How do you grip a surface that mixes positive charge with exposed hydrocarbon? The site here, on a KfrA N-terminal DNA-binding domain-containing protein from an unclassified Microbacterium, sets arginines and lysines among alanines and larger nonpolar side chains. A binder has to cover the greasy parts without stranding the charges.

The target: MSIKPAAVSDDVFERVLAAIEVMAGSATLRRTKREIEKVAGLAHATVARAFAQDLREPTRYAINERFNALQGETGGLSAEGVEERNKDEQLEQGKERIKVLEGERAVHLQTIYALWLASQPDQSAAPIVRIKRPRSPNLQ

The starting design, an 81-residue minibinder: SLRERVRRVIELGKLVLKAGVLSREALIVLKRQVESRPEIKKLVSDEAREMMQYAIDENDQLMSRFWIDELIDDLEYALEQ

A model of the two together, with the target as the first chain:
């Protein structure tokens, strides 16, 4: 039988919980267990054991429940990180819209030119390839 | 490269976790991938490795999942450094 892990003290749980509360109120702190370690001033192994003990038999501190709820809100990102991701997504969507609109403009210009050619009298000097049905809209 | 080897161990850990019931054989394979490679072993805390072994020995599904998650987190943290 392997050696049973040592119990984590109430002081450790209180410090972890306080760190979770600080993290919840911060726009800049990442929502990760590593950040909890920094804020609480606890060793990595100590924090890991606190979460393990709370998971096996939930304590009155409920640090797993509280941290999972907090992390789930942002996927681990800070509030500023979420805003930056959203801006990046908006920029990428804008770039794709521009490409689509540029393709549509090119098709429209081809269509206008084709209609202009079709409206012209038949001229032997016309430099031009016969107008063809425009291709499908540019889907890129 | 070391980064690619670490990523493969992370992927293995995640694959093991997808099982509804963790097989002892899969746990032993995952642990061996960490323990047999000093360059990977040093990236995982001694606590996580020891607690994972304890959970495996006790046939404790909940704690085995917890400590595999911690092992993965240690490796992902190492890739960020």
């Amino acid at each position: 039988m392997s050696i049973k892990p040592a119990a984590v003290s109430d002081d450790v749980f209180e410090r972890v919980l306080a760190a979770i509360e600080v993290m919840a109120g911060s726009a800049t702190l990442r929502r990760t267990k590593r950040e909890i370690e920094k804020v609480a001033g606890l060793a990595h192994a100590t924090v890991a054991r606190a979460f393990a003990q709370d998971l096996r038999e939930p304590t009155r501190y409920a640090i797993n429940e509280r941290f999972n709820a907090l992390q789930g809100e942002t996927g681990g990102l800070s509030a500023e990180g979420v805003e930056e991701r959203n801006k990046d997504e908006q920029l990428e969507q804008g770039k794709e819209r521009i490409k689509v609109l540029e393709g549509e403009r090119a098709v429209h210009l081809q269509t206008i030119y084709a209609l202009w050619l079709a409206s012209q009298p038949d001229q032997s000097a016309a430099p031009i390839v016969r107008i063809k049905r425009p291709r499908s809209p540019n889907l890129q | 490269s070391l980064r690619e080897r670490v990523r493969r161990v992370i992927e293995l850990g995640k694959l093991v976790l997808k099982a509804g019931v963790l097989s002892r054989e899969a746990l032993i394979v995952l642990k061996r991938q960490v323990e047999s490679r000093p360059e990977i072993k040093k990236l995982v805390s001694d606590e996580a490795r020891e607690m994972m072994q304890y959970a495996i020995d006790e046939n404790d599904q909940l704690m085995s999942r917890f400590w595999i998650d911690e092992l993965i987190d240690d490796l992902e943290y190492a890739l960020e450094q």

Every structure and outcome below is a computer prediction, untested at the bench. Each mutant is built on, and compared with, the best binder so far, called the working design.

Problem: What do the edits Y54Q and D74Q do?

Solution: Computed binding goes down sharply. The binder's Tyr54 lay along the target's loop from Ser2 to Pro5, while Asp74 paired with target Arg34 and hydrogen-bonded to His44. Glutamine supplies neither a ring nor a charge, and the mutant has no reliable placement.

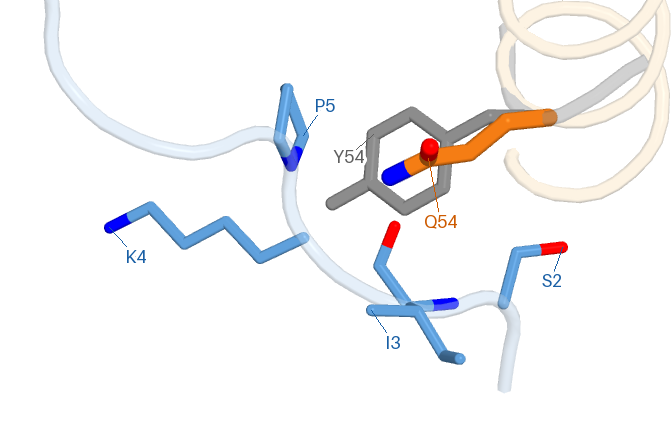
Y54Q laid onto the earlier pose by target Ser2 to Pro5, with the old side chain gray, the new one orange and target residues blue. In every panel, a dashed line is a polar contact in that particular model; the description keeps to bonds found in a majority of the models.

Problem: How does a mutant with E47K, W67Y and E80Q fare?

Solution: It scores far below the starting design, and its position is uncertain. Binder Glu47 formed a salt bridge with target Arg49, which lysine would probably repel. Tyrosine also shrinks the ring covering target Ala48 and Ala52, while binder Glu80 only grazed target Arg30.

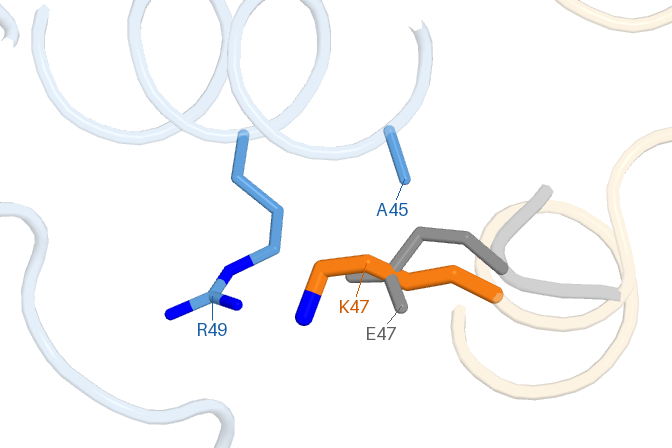
E47K laid onto the earlier pose, with target Ala45 and Arg49.

Problem: What about D57N, E58Q and E70D?

Solution: The mutant is predicted to bind much more weakly, with no trustworthy pose. Binder Asp57 hydrogen-bonded to target Ser2, Glu70 paired with target Lys33, and Glu58 had no lasting partner. Removing two negative charges and shortening another acid may suit this basic surface poorly.

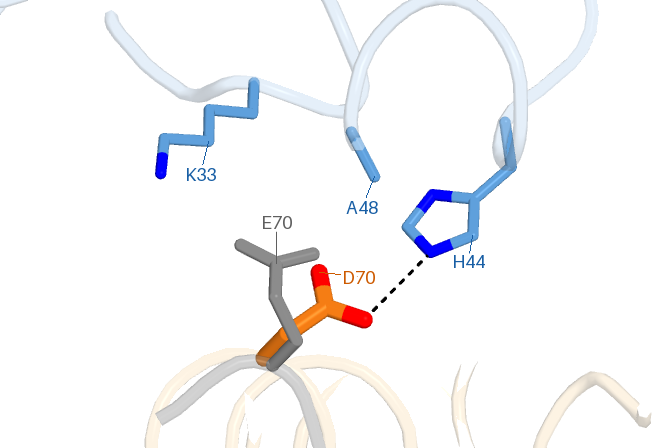
E70D with target Lys33, His44 and Ala48.

Problem: Where do Q53M, D74I and E80K lead?

Solution: They come out far behind in the prediction, which cannot settle the complex. Isoleucine cannot reproduce the polar bonds from binder Asp74 to target Arg34 and His44, and Lys80 would put positive charge near target Arg30. Binder Gln53 only brushed target Ser2.

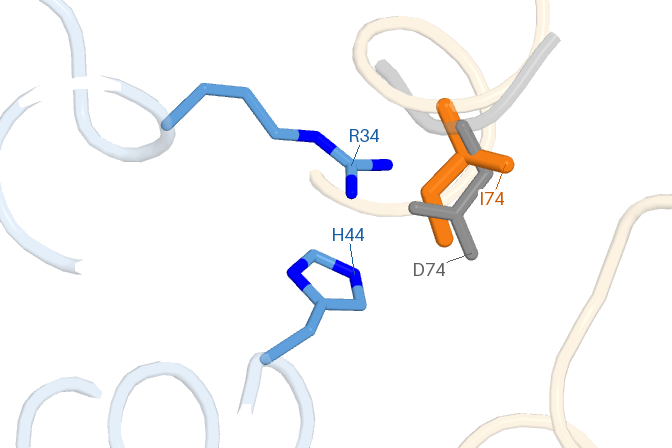
D74I laid onto the earlier pose, with target Arg34 and His44.

Problem: What happens with G13A, A48E and Y77F?

Solution: Computed binding goes up, and this becomes the working design. Binder Glu48 hydrogen-bonds to target His44, where alanine had no steady contact. Phe77 rests against target Arg34 as tyrosine did, and binder Trp67 gains contact with target Arg49. Ala13, off the interface, may steady the first helix, but no edit can be credited alone.

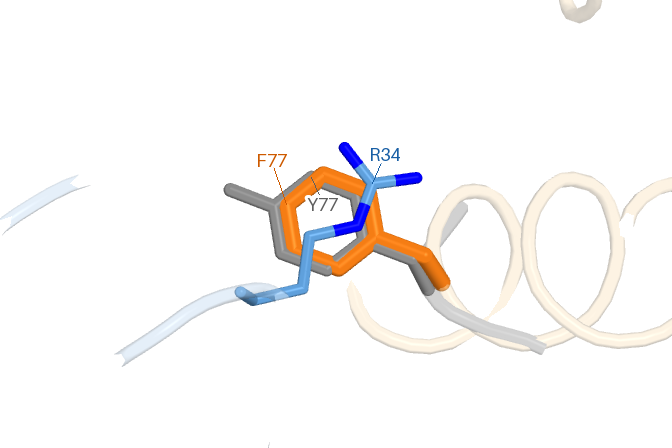
Y77F with target Arg34.

Problem: What follows from E48L and Y54L?

Solution: This pair scores far below the working design. Binder Leu48 loses the hydrogen bond to target His44, and Leu54 merely skims Ile3 where tyrosine covered the target's loop. Other contacts go too, including binder Asp57's bond to target Ser2. Hydrophobicity alone seems a poor substitute for shape and hydrogen bonding.

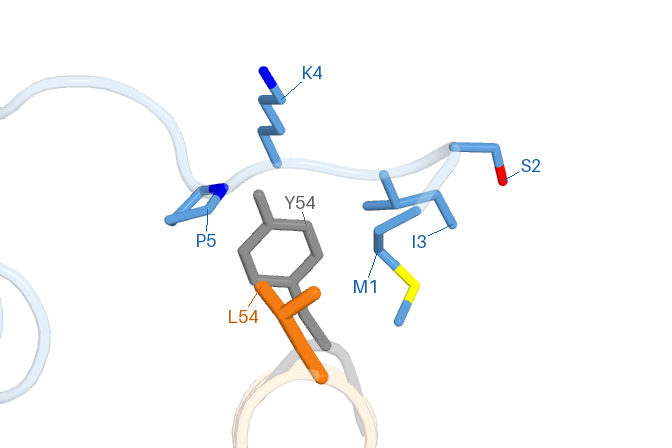
Y54L with target Met1 to Pro5.

Problem: How do S45E and D69Q compare?

Solution: The mutant is predicted to bind more tightly, so both edits stay. In a binder loop, Ser45 hardly reached target Ala45. The longer glutamate hydrogen-bonds to that residue's backbone and lies against target His44, and binder Glu48 now touches Ala45 too. Position 69 has no steady target contact before or after.

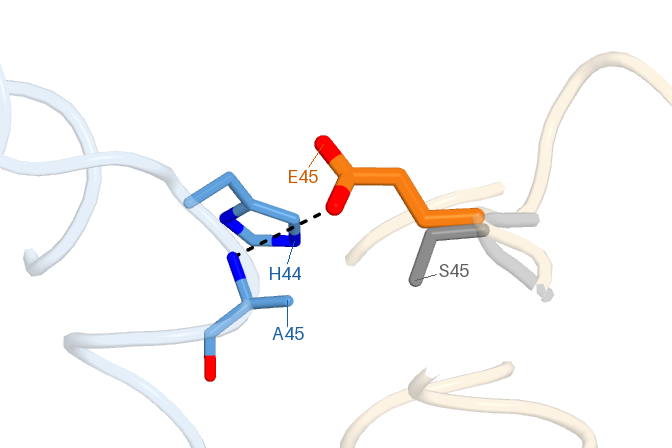
S45E with target His44 and Ala45.

Problem: What is the effect of E48V, D60E and L62Q?

Solution: Computed binding drops steeply, leaving no dependable pose. Valine cannot make binder Glu48's hydrogen bond to target His44, and glutamine puts a polar group where Leu62 met target Leu55. Lengthening binder Asp60 could also disturb its salt bridge with target Arg56.

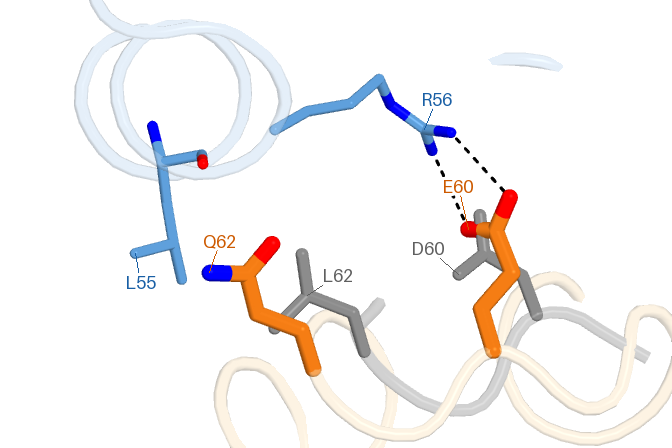
L62Q and D60E with target Leu55 and Arg56.

Problem: And E45M, L62A and E80M?

Solution: The trio comes out far behind in the prediction, its placement unresolved. Methionine cannot match binder Glu45's bond to the target backbone, and alanine probably falls short of target Leu55. Binder Glu80 had only slight contact with target Arg30 to lose.

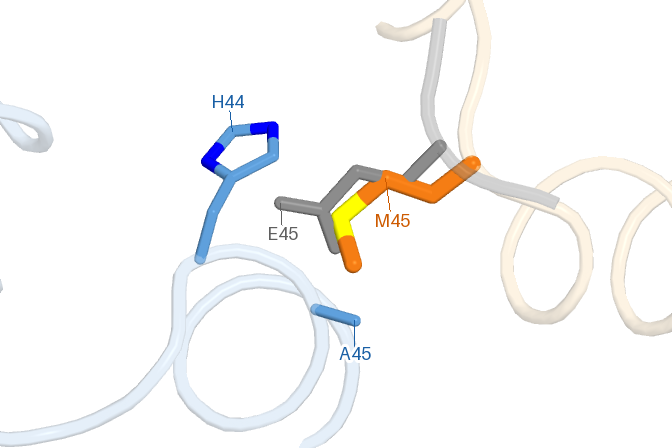
E45M with target His44 and Ala45.

Problem: What comes of V16A, L22D and D73L?

Solution: This mutant scores above the working design and replaces it. Binder positions 16 and 22 make no steady target contact. Asp73 had already lost its starting salt bridge to target Arg34, and leucine just brushes target Lys33. A few contacts even vanish, including binder Glu45's bond to the target backbone, so the interface does not explain the gain.

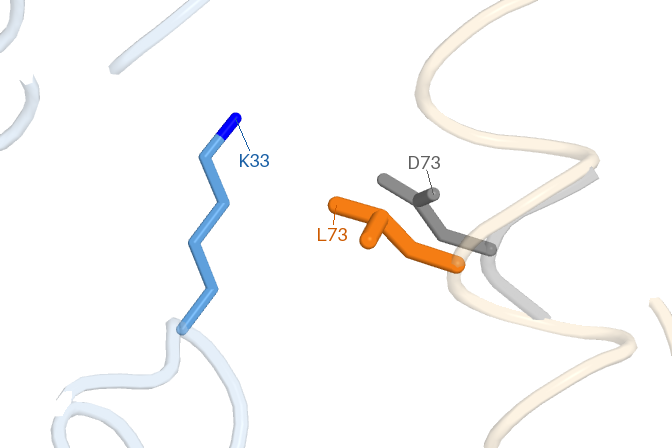
D73L with target Lys33.

Problem: What do E45S and Y54N do together?

Solution: The prediction is for much weaker binding, with no clear pose. Binder Glu45 lay against target His44, and Tyr54 spanned target Ser2 to Pro5. Both replacements are smaller and probably cover less surface.

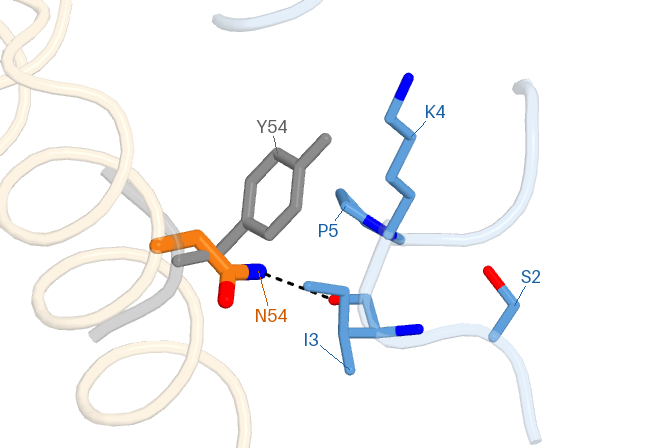
Y54N with target Ser2 to Pro5.

Problem: How does the binder respond to D57Y, L62I and F77N?

Solution: Computed binding falls a long way, and the pose becomes uncertain. Bulky tyrosine replaces the binder acid bonded to target Ser2, isoleucine shifts the branch that met target Leu55 and Arg56, and asparagine removes the ring beside target Arg34. Any of these could be responsible.

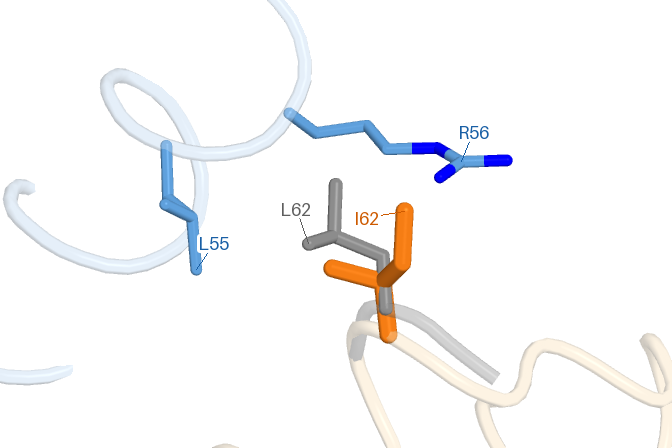
L62I with target Leu55 and Arg56.

Problem: What about E45F, E47A and F77T?

Solution: They score far below the working design, with no convincing placement. Alanine cannot form binder Glu47's salt bridge to target Arg49. Threonine offers target Arg34 little surface, and a rigid ring may fit poorly where binder Glu45 met target His44.

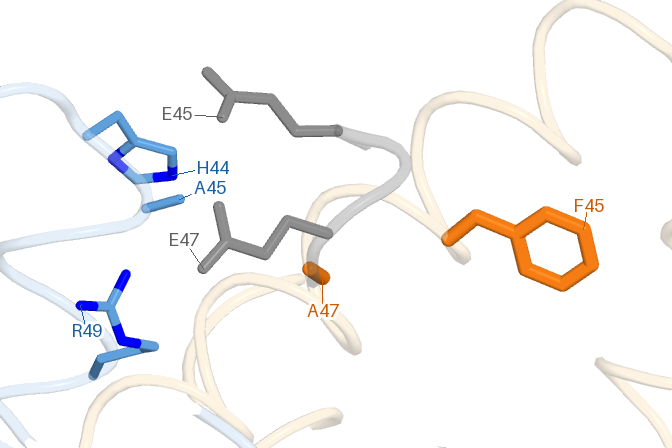
E47A and E45F laid onto the earlier pose, with target His44, Ala45 and Arg49.

Problem: Where do F66M and F77R leave the design?

Solution: It comes out far behind in the prediction and has no settled pose. Binder Phe66 covered the target's nonpolar Phe51, Ala52 and Leu55, which flexible methionine may fill less well. Arg77 would face a like charge in target Arg34.

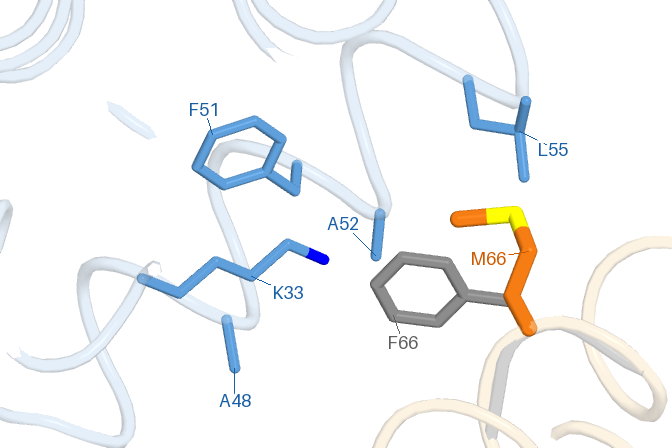
F66M with target Lys33, Ala48, Phe51, Ala52 and Leu55.

Problem: What happens when M51Y accompanies Y54N?

Solution: The mutant is predicted to bind more weakly, though it holds a pose. Binder Tyr51 keeps methionine's contacts with target Pro5 and Arg49 and adds a hydrogen bond to Arg49. Asn54 bonds to target Ser2 and still touches the rest of the loop. However, binder Glu47 loses its salt bridge to Arg49 and Leu62 its contact with target Arg56, perhaps outweighing the new bonds.

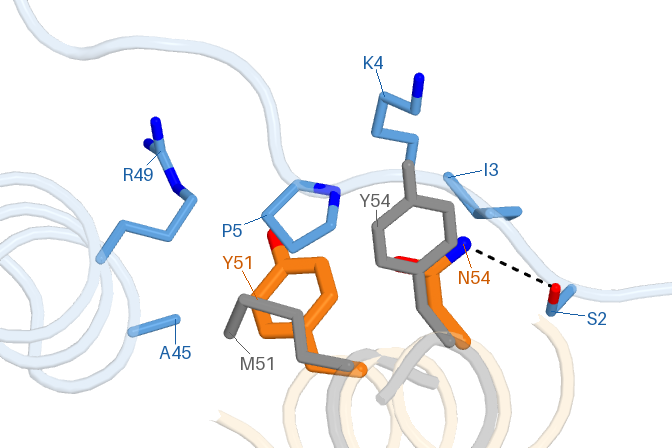
Y54N and M51Y with target Ser2 to Pro5, Ala45 and Arg49.

Problem: How do E45S, Y54Q and F77Y fare?

Solution: Computed binding goes down heavily, and no reliable pose emerges. Binder positions 45 and 77, facing target His44 and Arg34, revert to residues that the starting design tolerated. That casts suspicion on losing Tyr54's ring from the target's loop, without isolating it.

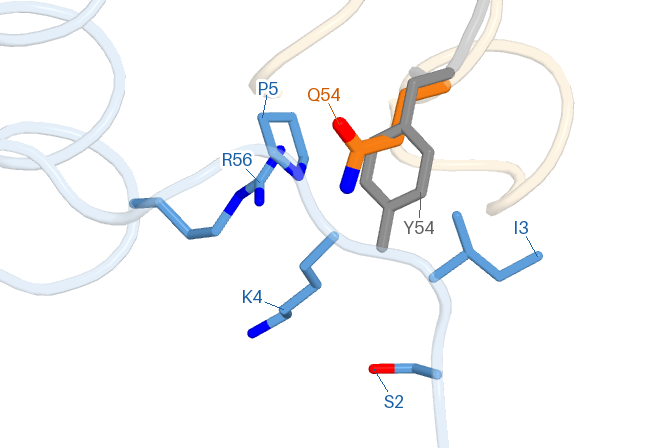
Y54Q with target Ser2 to Pro5 and Arg56.

Problem: What is the result of E47D and M51R?

Solution: The pair scores far below the working design, and its position is in doubt. Aspartate may be too short for binder Glu47's salt bridge to target Arg49. Arginine brings positive charge to where binder Met51 lay against that same residue and target Pro5.

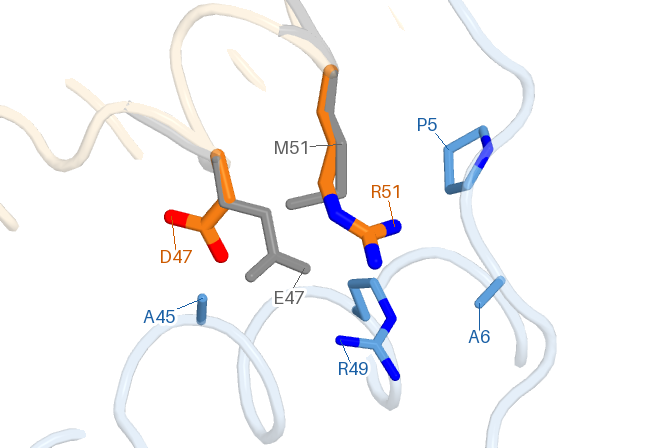
M51R and E47D laid onto the earlier pose, with target Pro5, Ala6, Ala45 and Arg49.

The best design overall carries G13A, V16A, L22D, S45E, A48E, D69Q, D73L and Y77F. It scores far above the start, with a confidently predicted interface.

Its sequence: SLRERVRRVIELAKLALKAGVDSREALIVLKRQVESRPEIKKLVEDEEREMMQYAIDENDQLMSRFWIQELILDLEFALEQ

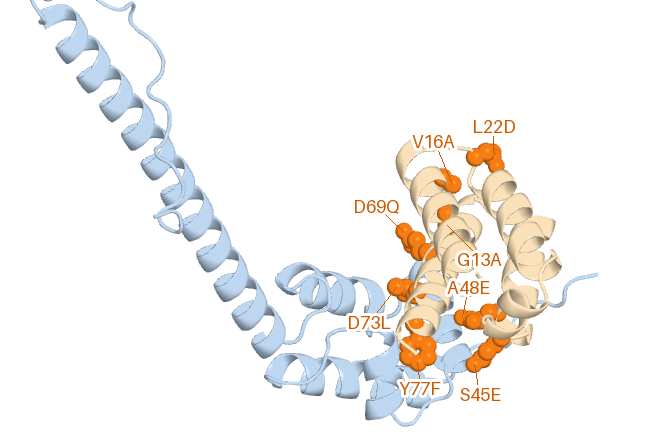
The final complex, with the target pale blue, the binder pale orange and side chains that differ from the start as orange spheres.

So what does this target want? Edits always came in groups, so the lessons for single positions are inferences. The predictions favor a nonpolar core: binder Leu62, Met63, Phe66 and Trp67 over the target helix from Ala48 to Arg56, with Met51 against target Pro5 and Arg49. They also favor aromatic rings at binder position 54, along the target's Ser2 to Pro5 loop, and at 77, against its Arg34.

Around that core, the predictions favor acids. Binder Glu47, Asp60, Glu70, Asp74 and Glu80 pair with target Arg49, Arg56, Lys33, Arg34 and Arg30, respectively. Binder Glu45, Glu48 and Asp74 gather at target His44, and Asp57 bonds to target Ser2. The changes to avoid, by these predictions, are placing positive charge opposite the target's arginines, neutralizing or resizing acids that have partners, and giving up Leu62 or the interface rings.